# Shaping a Helical Binder for the Ribonuclease P Protein

A phenylalanine sits on a helix beside a sheet of hydrophobic side chains, with lysines and arginines around the rim. This site belongs to the target, the protein component of ribonuclease P from an unclassified gammaproteobacterium.

Target sequence: MLYKFQPYRRLKKNKDFRSVLSKSQKVSQAYLLAVYQTNDRPNARLGVAVSKRVAKLAVARNRIKRVIRESFRLSQNQLPTIDIVVIVRSEGGNADKKRLRETIDKLWKKLTVPLQLP

Starting 89-residue minibinder: MTEKEKKILKEGKKILKKALKDLEKIEKLMDKGSKDSEKELWKTYDAVEKLFEILEEVGNESEEFKKLFKEVIWAYADADDLLDEAEEQ

Predicted starting complex, target first:
């Protein structure tokens, strides 16, 4: 079964997140910063922010976000059930699409629960 | 923590509190189709982005700074998500 047709889940409603902010954990991979926390939902959810210092034009920021969102969509069934925000810092503006994809895939690996072998 | 860092923390909390209130109002206006919401959204986004950058640069490890930084990260994502929604319409 290919999961690439499954839509990714977006973070909404900052009010829900304020009650659990003390439980949030932080992880970095190069120019990506992420904060995440467990949720009560059947799936992981993603929020993305891209600094205007990375890309001033909305279309350019949206290109960067779509790389991250596509990687998330392909990885979401392997992630724990977390709400995660990924922020692309200014150094990300020098990264091409391939490097950005490699960087975000490494970030997911830090969060992926490894298979347990007997 | 330095006096400069204490001042940043105090001002940062005020900026975040206002930004969260403004984001809530903006979301309601966008649900009603108001074009004025987009201008206010950009102002709020810029304020949150600037606060994020200041806190990241300061990098203080006190629990108060870490809590504010996490709250700002979530607000930043909320503002960015609303921008996506506005630009898709």

All structures and binding changes here come from computational prediction, and none is measured. Each step edits the parent, meaning the best binder so far, which stays in place unless a variant improves on it.

## The third helix across the target's face

If D78F were adopted, would it be worth keeping?

Result: Yes, predicted binding improves, and the edit is carried forward. Binder Asp78 has no steady partner, whereas Phe78 rests against target Asn14 and Phe17. The ring probably covers surface that a short, charged side chain leaves unused.

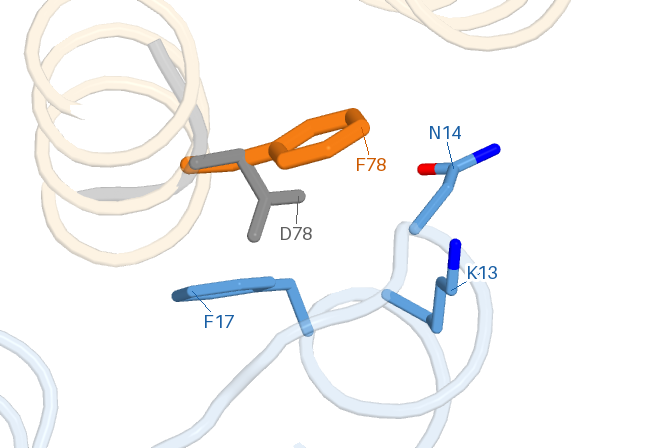
D78F, with the old side chain gray, the new one orange, and target Lys13, Asn14 and Phe17 blue. These views use one predicted model apiece and draw its polar contacts as dashes; the text goes by what most predictions agree on, which may be fewer bonds.

Does D80E improve, impair or maintain binding?

Result: It likely maintains it. Binder Glu80 loses aspartate's hydrogen bond to the target's Val50 backbone but still touches Ala49 and pairs with Lys65. Keeping that salt bridge may be enough.

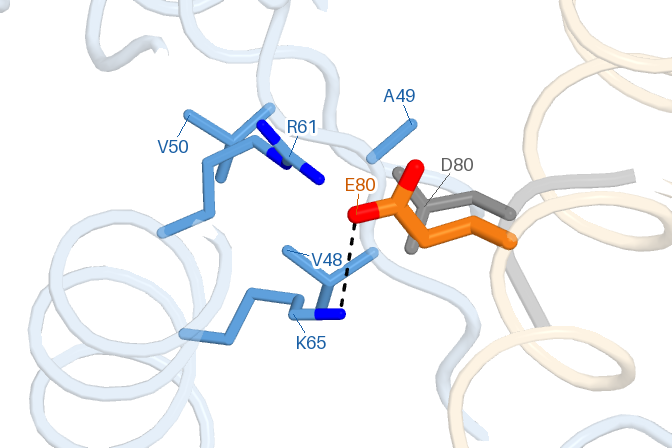
D80E beside target Ala49, Val50 and Lys65.

Is Y76W a gain-of-affinity edit?

Result: No, predicted affinity is about unchanged. Binder Trp76 keeps tyrosine's contacts with target Ala49 and Ile87 and adds Ser51. Losses elsewhere, including binder Phe52 against target Ile87, may offset the larger ring's gain.

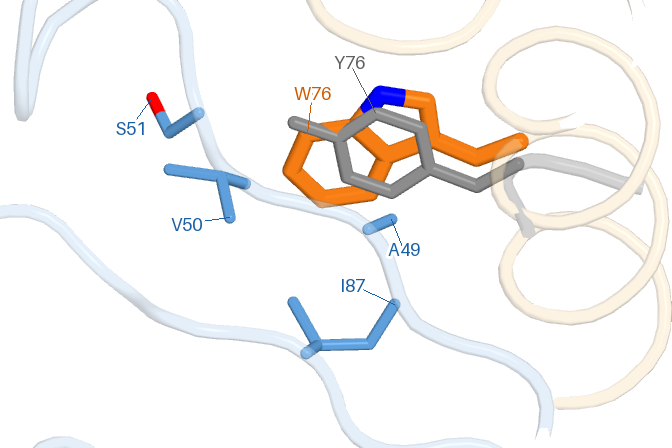
Y76W beside target Ala49, Ser51 and Ile87.

## The hydrophobic patch and its edge

Does binding go down after W74F+D80E?

Result: Yes, it goes down in the model. Binder Phe74 keeps most of tryptophan's neighbors but loses target Asp83, while binder Glu80 preserves aspartate's contacts. Since D80E alone is neutral, the cost seems to come from the smaller ring in this parent, or from the pairing.

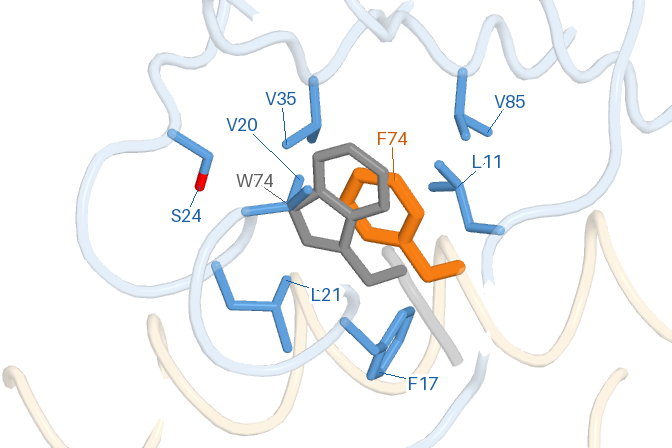
W74F among target Leu11, Phe17, Leu21, Val35 and Val85.

Is D31A+I73Y an upgrade?

Result: No, a large predicted downgrade. In the parent, Asp31 pairs with target Lys13, and Ile73 nestles among target Leu33, Val35, Val85 and Ile87. The variant cannot be placed reliably, so its contacts are unknown. Crowding by tyrosine and loss of the salt bridge are both plausible causes.

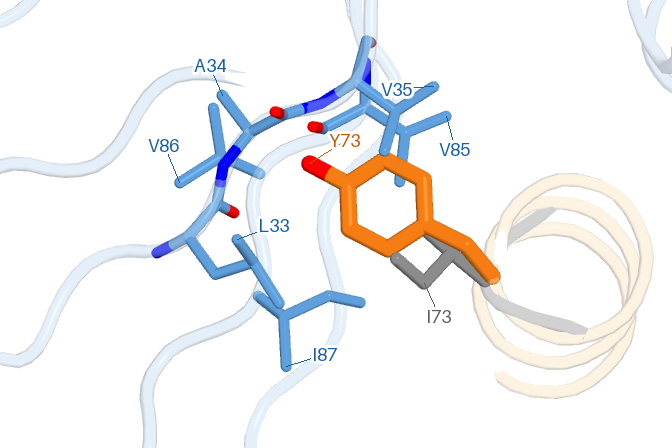
I73Y, with the variant laid onto the parent's pose, near target Leu33, Val35, Val85 and Ile87.

Is there any binding penalty from K70Y+E71M?

Result: None; the model predicts a bonus, and both edits join the parent. Binder Tyr70 gives up lysine's hydrogen bond to the target's Ser24 backbone but lies across Ser24, Lys26 and Val35. Binder Met71 meets target Leu21 as glutamate does, now with a nonpolar side chain. Either change could suit this greasy edge.

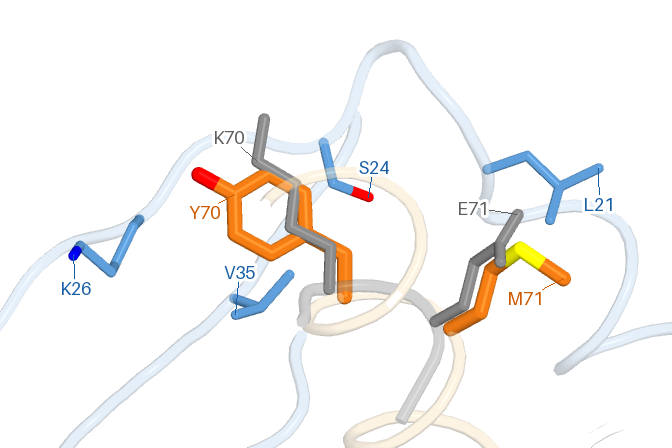
K70Y+E71M beside target Leu21, Ser24, Lys26 and Val35.

Would Y70K+F78D be worth keeping?

Result: No, predicted binding declines. Binder Lys70 regains its hydrogen bond but leaves target Lys26 and Val35. Binder Asp78 loses target Phe17 and only grazes Lys12 and Asn14. Reduced aromatic packing is a likely cause, though the cost cannot be divided between the edits.

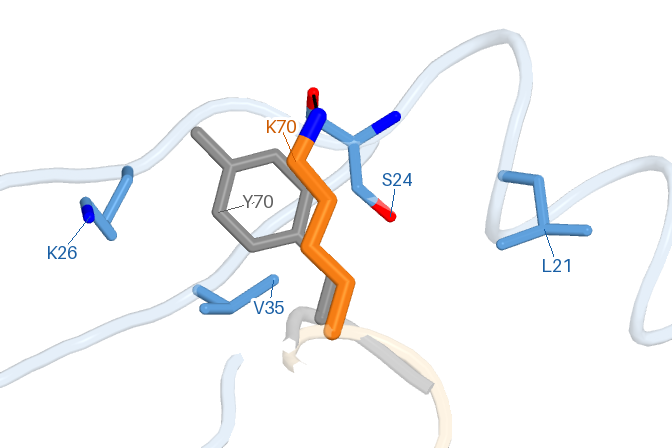
Y70K beside target Ser24, Lys26 and Val35.

Does E53K+W74F improve, impair or maintain binding?

Result: It is expected to impair it. Binder Glu53 forms a salt bridge with target Arg53, whereas lysine brings positive charges together. Binder Phe74 trades target Leu11 and Asp83 for Leu21 and Val35. Repulsion is a reasonable suspect, but the smaller ring may contribute.

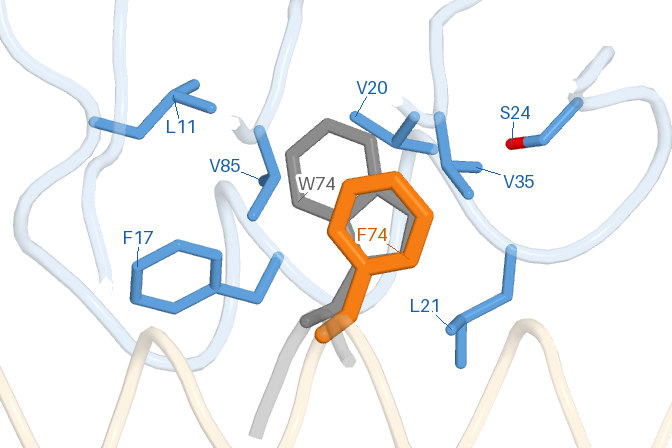
W74F among target Leu11, Phe17, Val20, Leu21 and Val35.

## Opposite ends of the third helix

Is D80T a gain-of-affinity edit?

Result: No, it reduces predicted affinity. Binder Thr80 still touches target Ala49 but loses the Lys65 salt bridge and the Val50 hydrogen bond. Because glutamate is tolerated without that hydrogen bond, the missing charge looks more important.

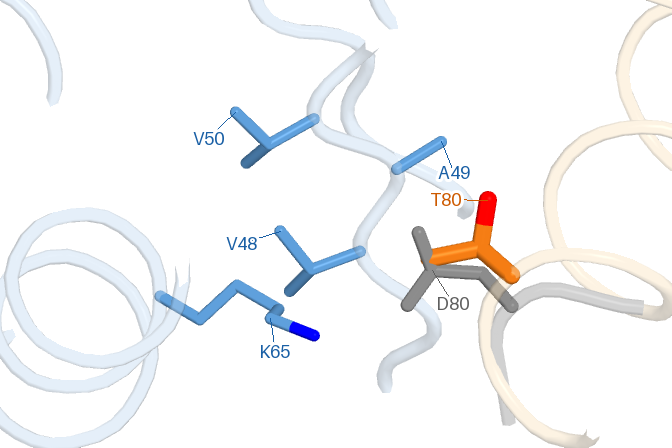
D80T beside target Ala49, Val50 and Lys65.

Does binding go down after E27W+D80F?

Result: Yes, predicted binding falls sharply. Binder Trp27 leaves target Lys13 and Asn14 for Tyr8. Binder Phe80 lies against target Val48, Ala49, Val50 and Lys65 but replaces none of aspartate's polar bonds. The whole binder shifts, and its Trp74 loses target Phe17, so local packing may come at the expense of overall fit.

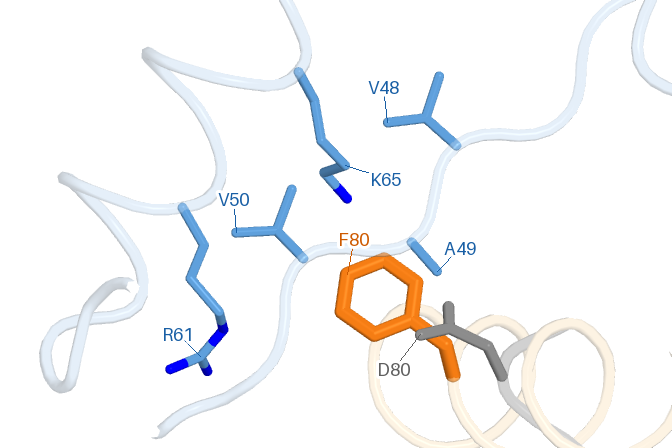
D80F beside target Val48, Ala49, Val50 and Lys65.

Is K67L an upgrade?

Result: No, a large downgrade in the model. Binder Lys67 has no steady contact in the parent, while Leu67 reaches target Leu21. The binder moves, and its Trp74 loses target Phe17 and Val20. The new hydrophobic contact may draw the helix into a poorer position.

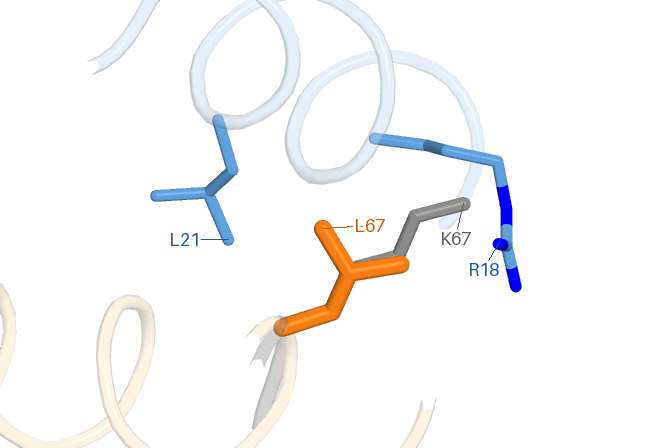
K67L, with the parent laid onto the new pose, near target Arg18 and Leu21.

Is there any binding penalty from F52L+Y70K?

Result: Yes, a predicted penalty. Binder Phe52 covers target Leu33 and Ile87, whereas leucine only brushes Ile87. Binder Lys70 hydrogen-bonds to the target's Ser24 backbone but lacks tyrosine's contact with Lys26. Each edit removes a ring from the sheet, and either could be responsible.

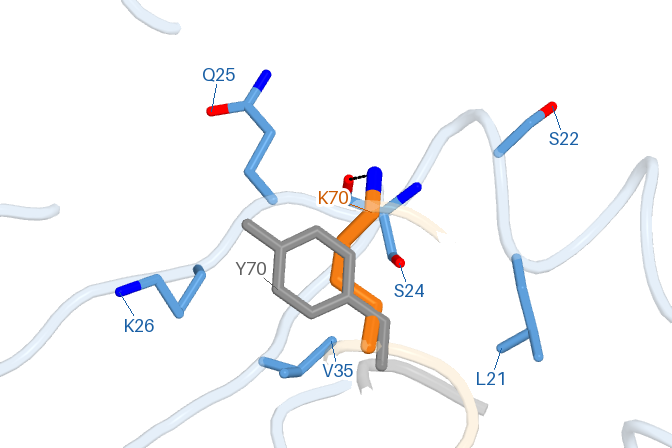
Y70K near target Ser24, Lys26 and Val35.

## The basic rim and the central patch

If D84E were adopted, would it be worth keeping?

Result: Yes, predicted binding improves, and this becomes the parent. Binder Glu84 keeps aspartate's salt bridges to target Lys65 and Arg69 and adds Arg10. Its extra methylene group probably gives easier reach into this basic cluster.

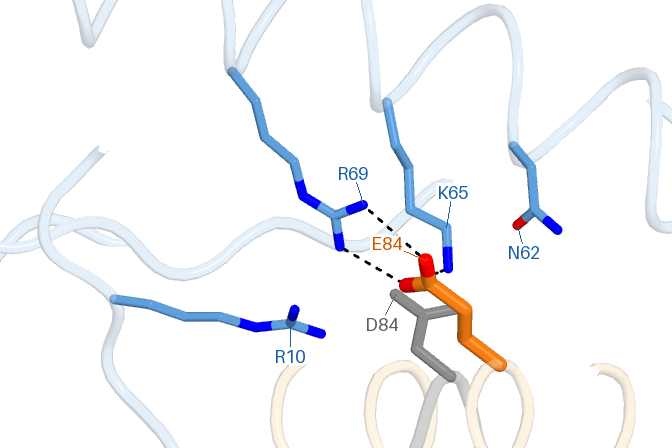
D84E beside target Arg10, Lys65 and Arg69.

Does W74F alone improve, impair or maintain binding?

Result: It is expected to maintain it. In this parent, Trp74 touches only target Phe17, while Phe74 also meets target Leu11, Val35 and Val85. A smaller aromatic seems adequate here, so the earlier losses with W74F may depend on the accompanying edit or on the parent.

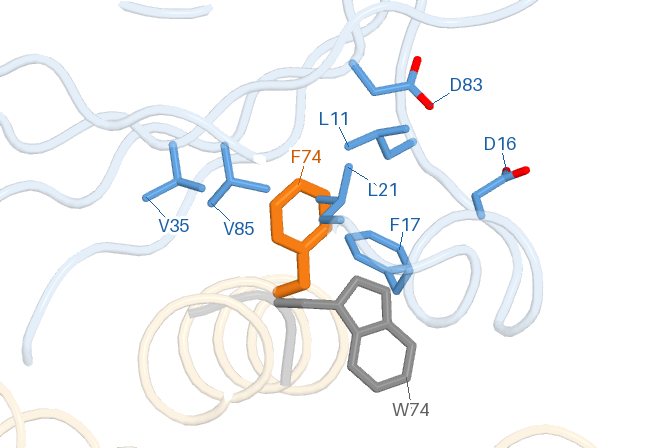
W74F among target Leu11, Phe17, Val35 and Val85.

Does E56D+E84Q bring a gain in affinity?

Result: No, computed affinity barely changes. Binder Asp56 retains the salt bridge to target Arg89 with less packing. Binder Gln84 replaces its salt bridges with hydrogen bonds to target Lys65 and Arg69, and touches Asn62. This suggests that length and polarity matter more than charge at binder position 84.

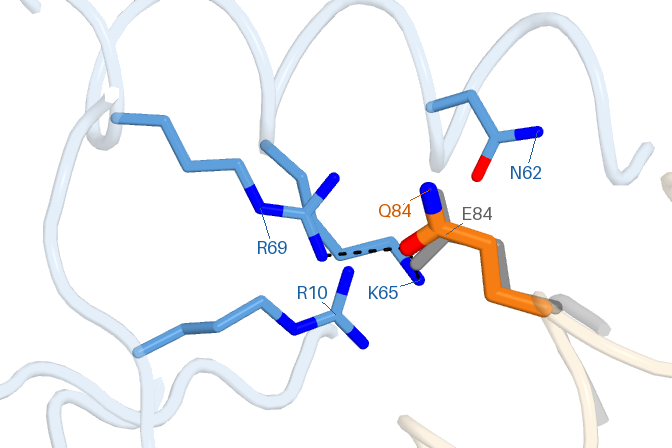
E84Q beside target Arg10, Asn62, Lys65 and Arg69.

## The target's loop backbones

Does binding go down after E49Q?

Result: No, it stays level in the model. Binder Gln49 loses glutamate's hydrogen bond to target Ser51 and its packing against Lys52, but still bonds to the Lys52 backbone. An amide apparently serves about as well as the acid.

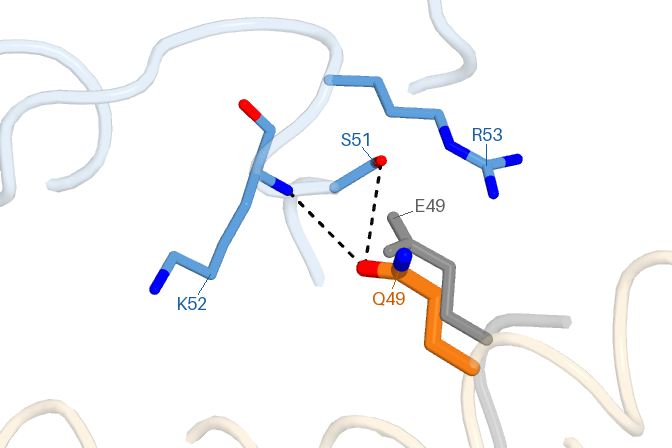
E49Q beside target Ser51, Lys52 and Arg53.

Is L20E+D81S an upgrade?

Result: Yes, a predicted upgrade, and both edits are kept. Binder Ser81 exchanges aspartate's salt bridge with target Arg10 for a hydrogen bond to the Lys12 backbone and contact with Phe17. A small hydroxyl may fit more snugly there. Binder position 20 has no steady target contact before or after, so contacts cannot explain any part it plays.

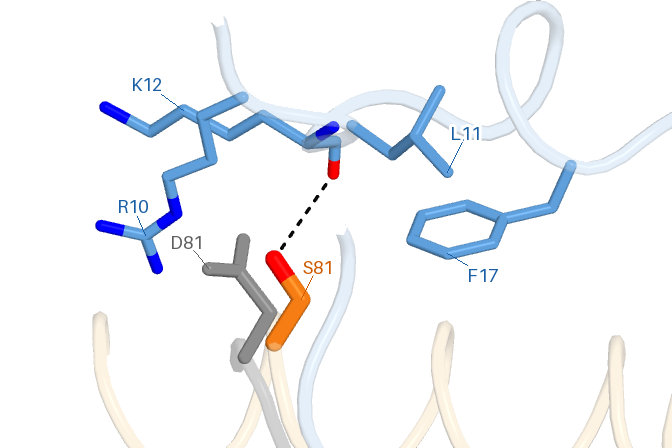
D81S beside target Arg10, Lys12 and Phe17.

## The whole interface

The best design overall carries L20E+K70Y+E71M+D78F+D81S+D84E, and its predicted binding is far better than that of the start.

Final sequence: MTEKEKKILKEGKKILKKAEKDLEKIEKLMDKGSKDSEKELWKTYDAVEKLFEILEEVGNESEEFKKLFYMVIWAYAFADSLLEEAEEQ

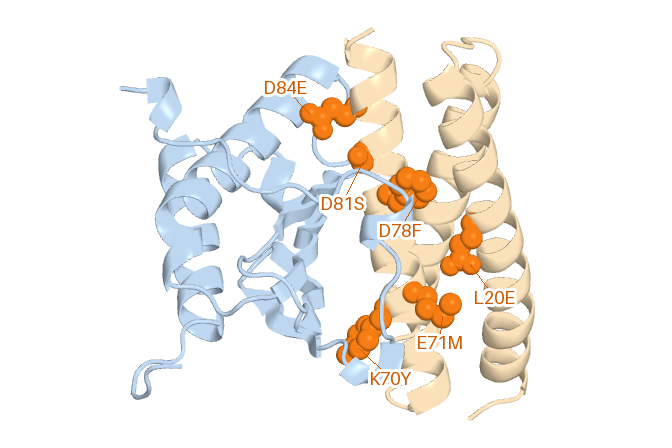
The final complex, with the target pale blue, the binder pale orange, and side chains that differ from the start as orange spheres.

The predictions favor a binder whose third helix covers the target's hydrophobic patch. Binder Phe78 and an aromatic at position 74 meet target Phe17, while binder Ile73 sits on the sheet. Binder Tyr70 and Met71, favored as a pair, cover the edge, and Phe52 adds a ring from the second helix.

Around the patch, the predictions favor polar side chains of suitable length. On the binder, that means an acid at 80 for target Lys65, glutamate or perhaps glutamine at 84, and Ser81 together with Glu20. Modest swaps at binder positions 49, 56 and 76 appear tolerated.

The predictions argue against leucine at binder position 67 and against removing the acid at 80. With less certainty, because the edits come in pairs, they also disfavor tyrosine at 73, loss of the rings at 52 and 70, and a positive charge facing target Arg53.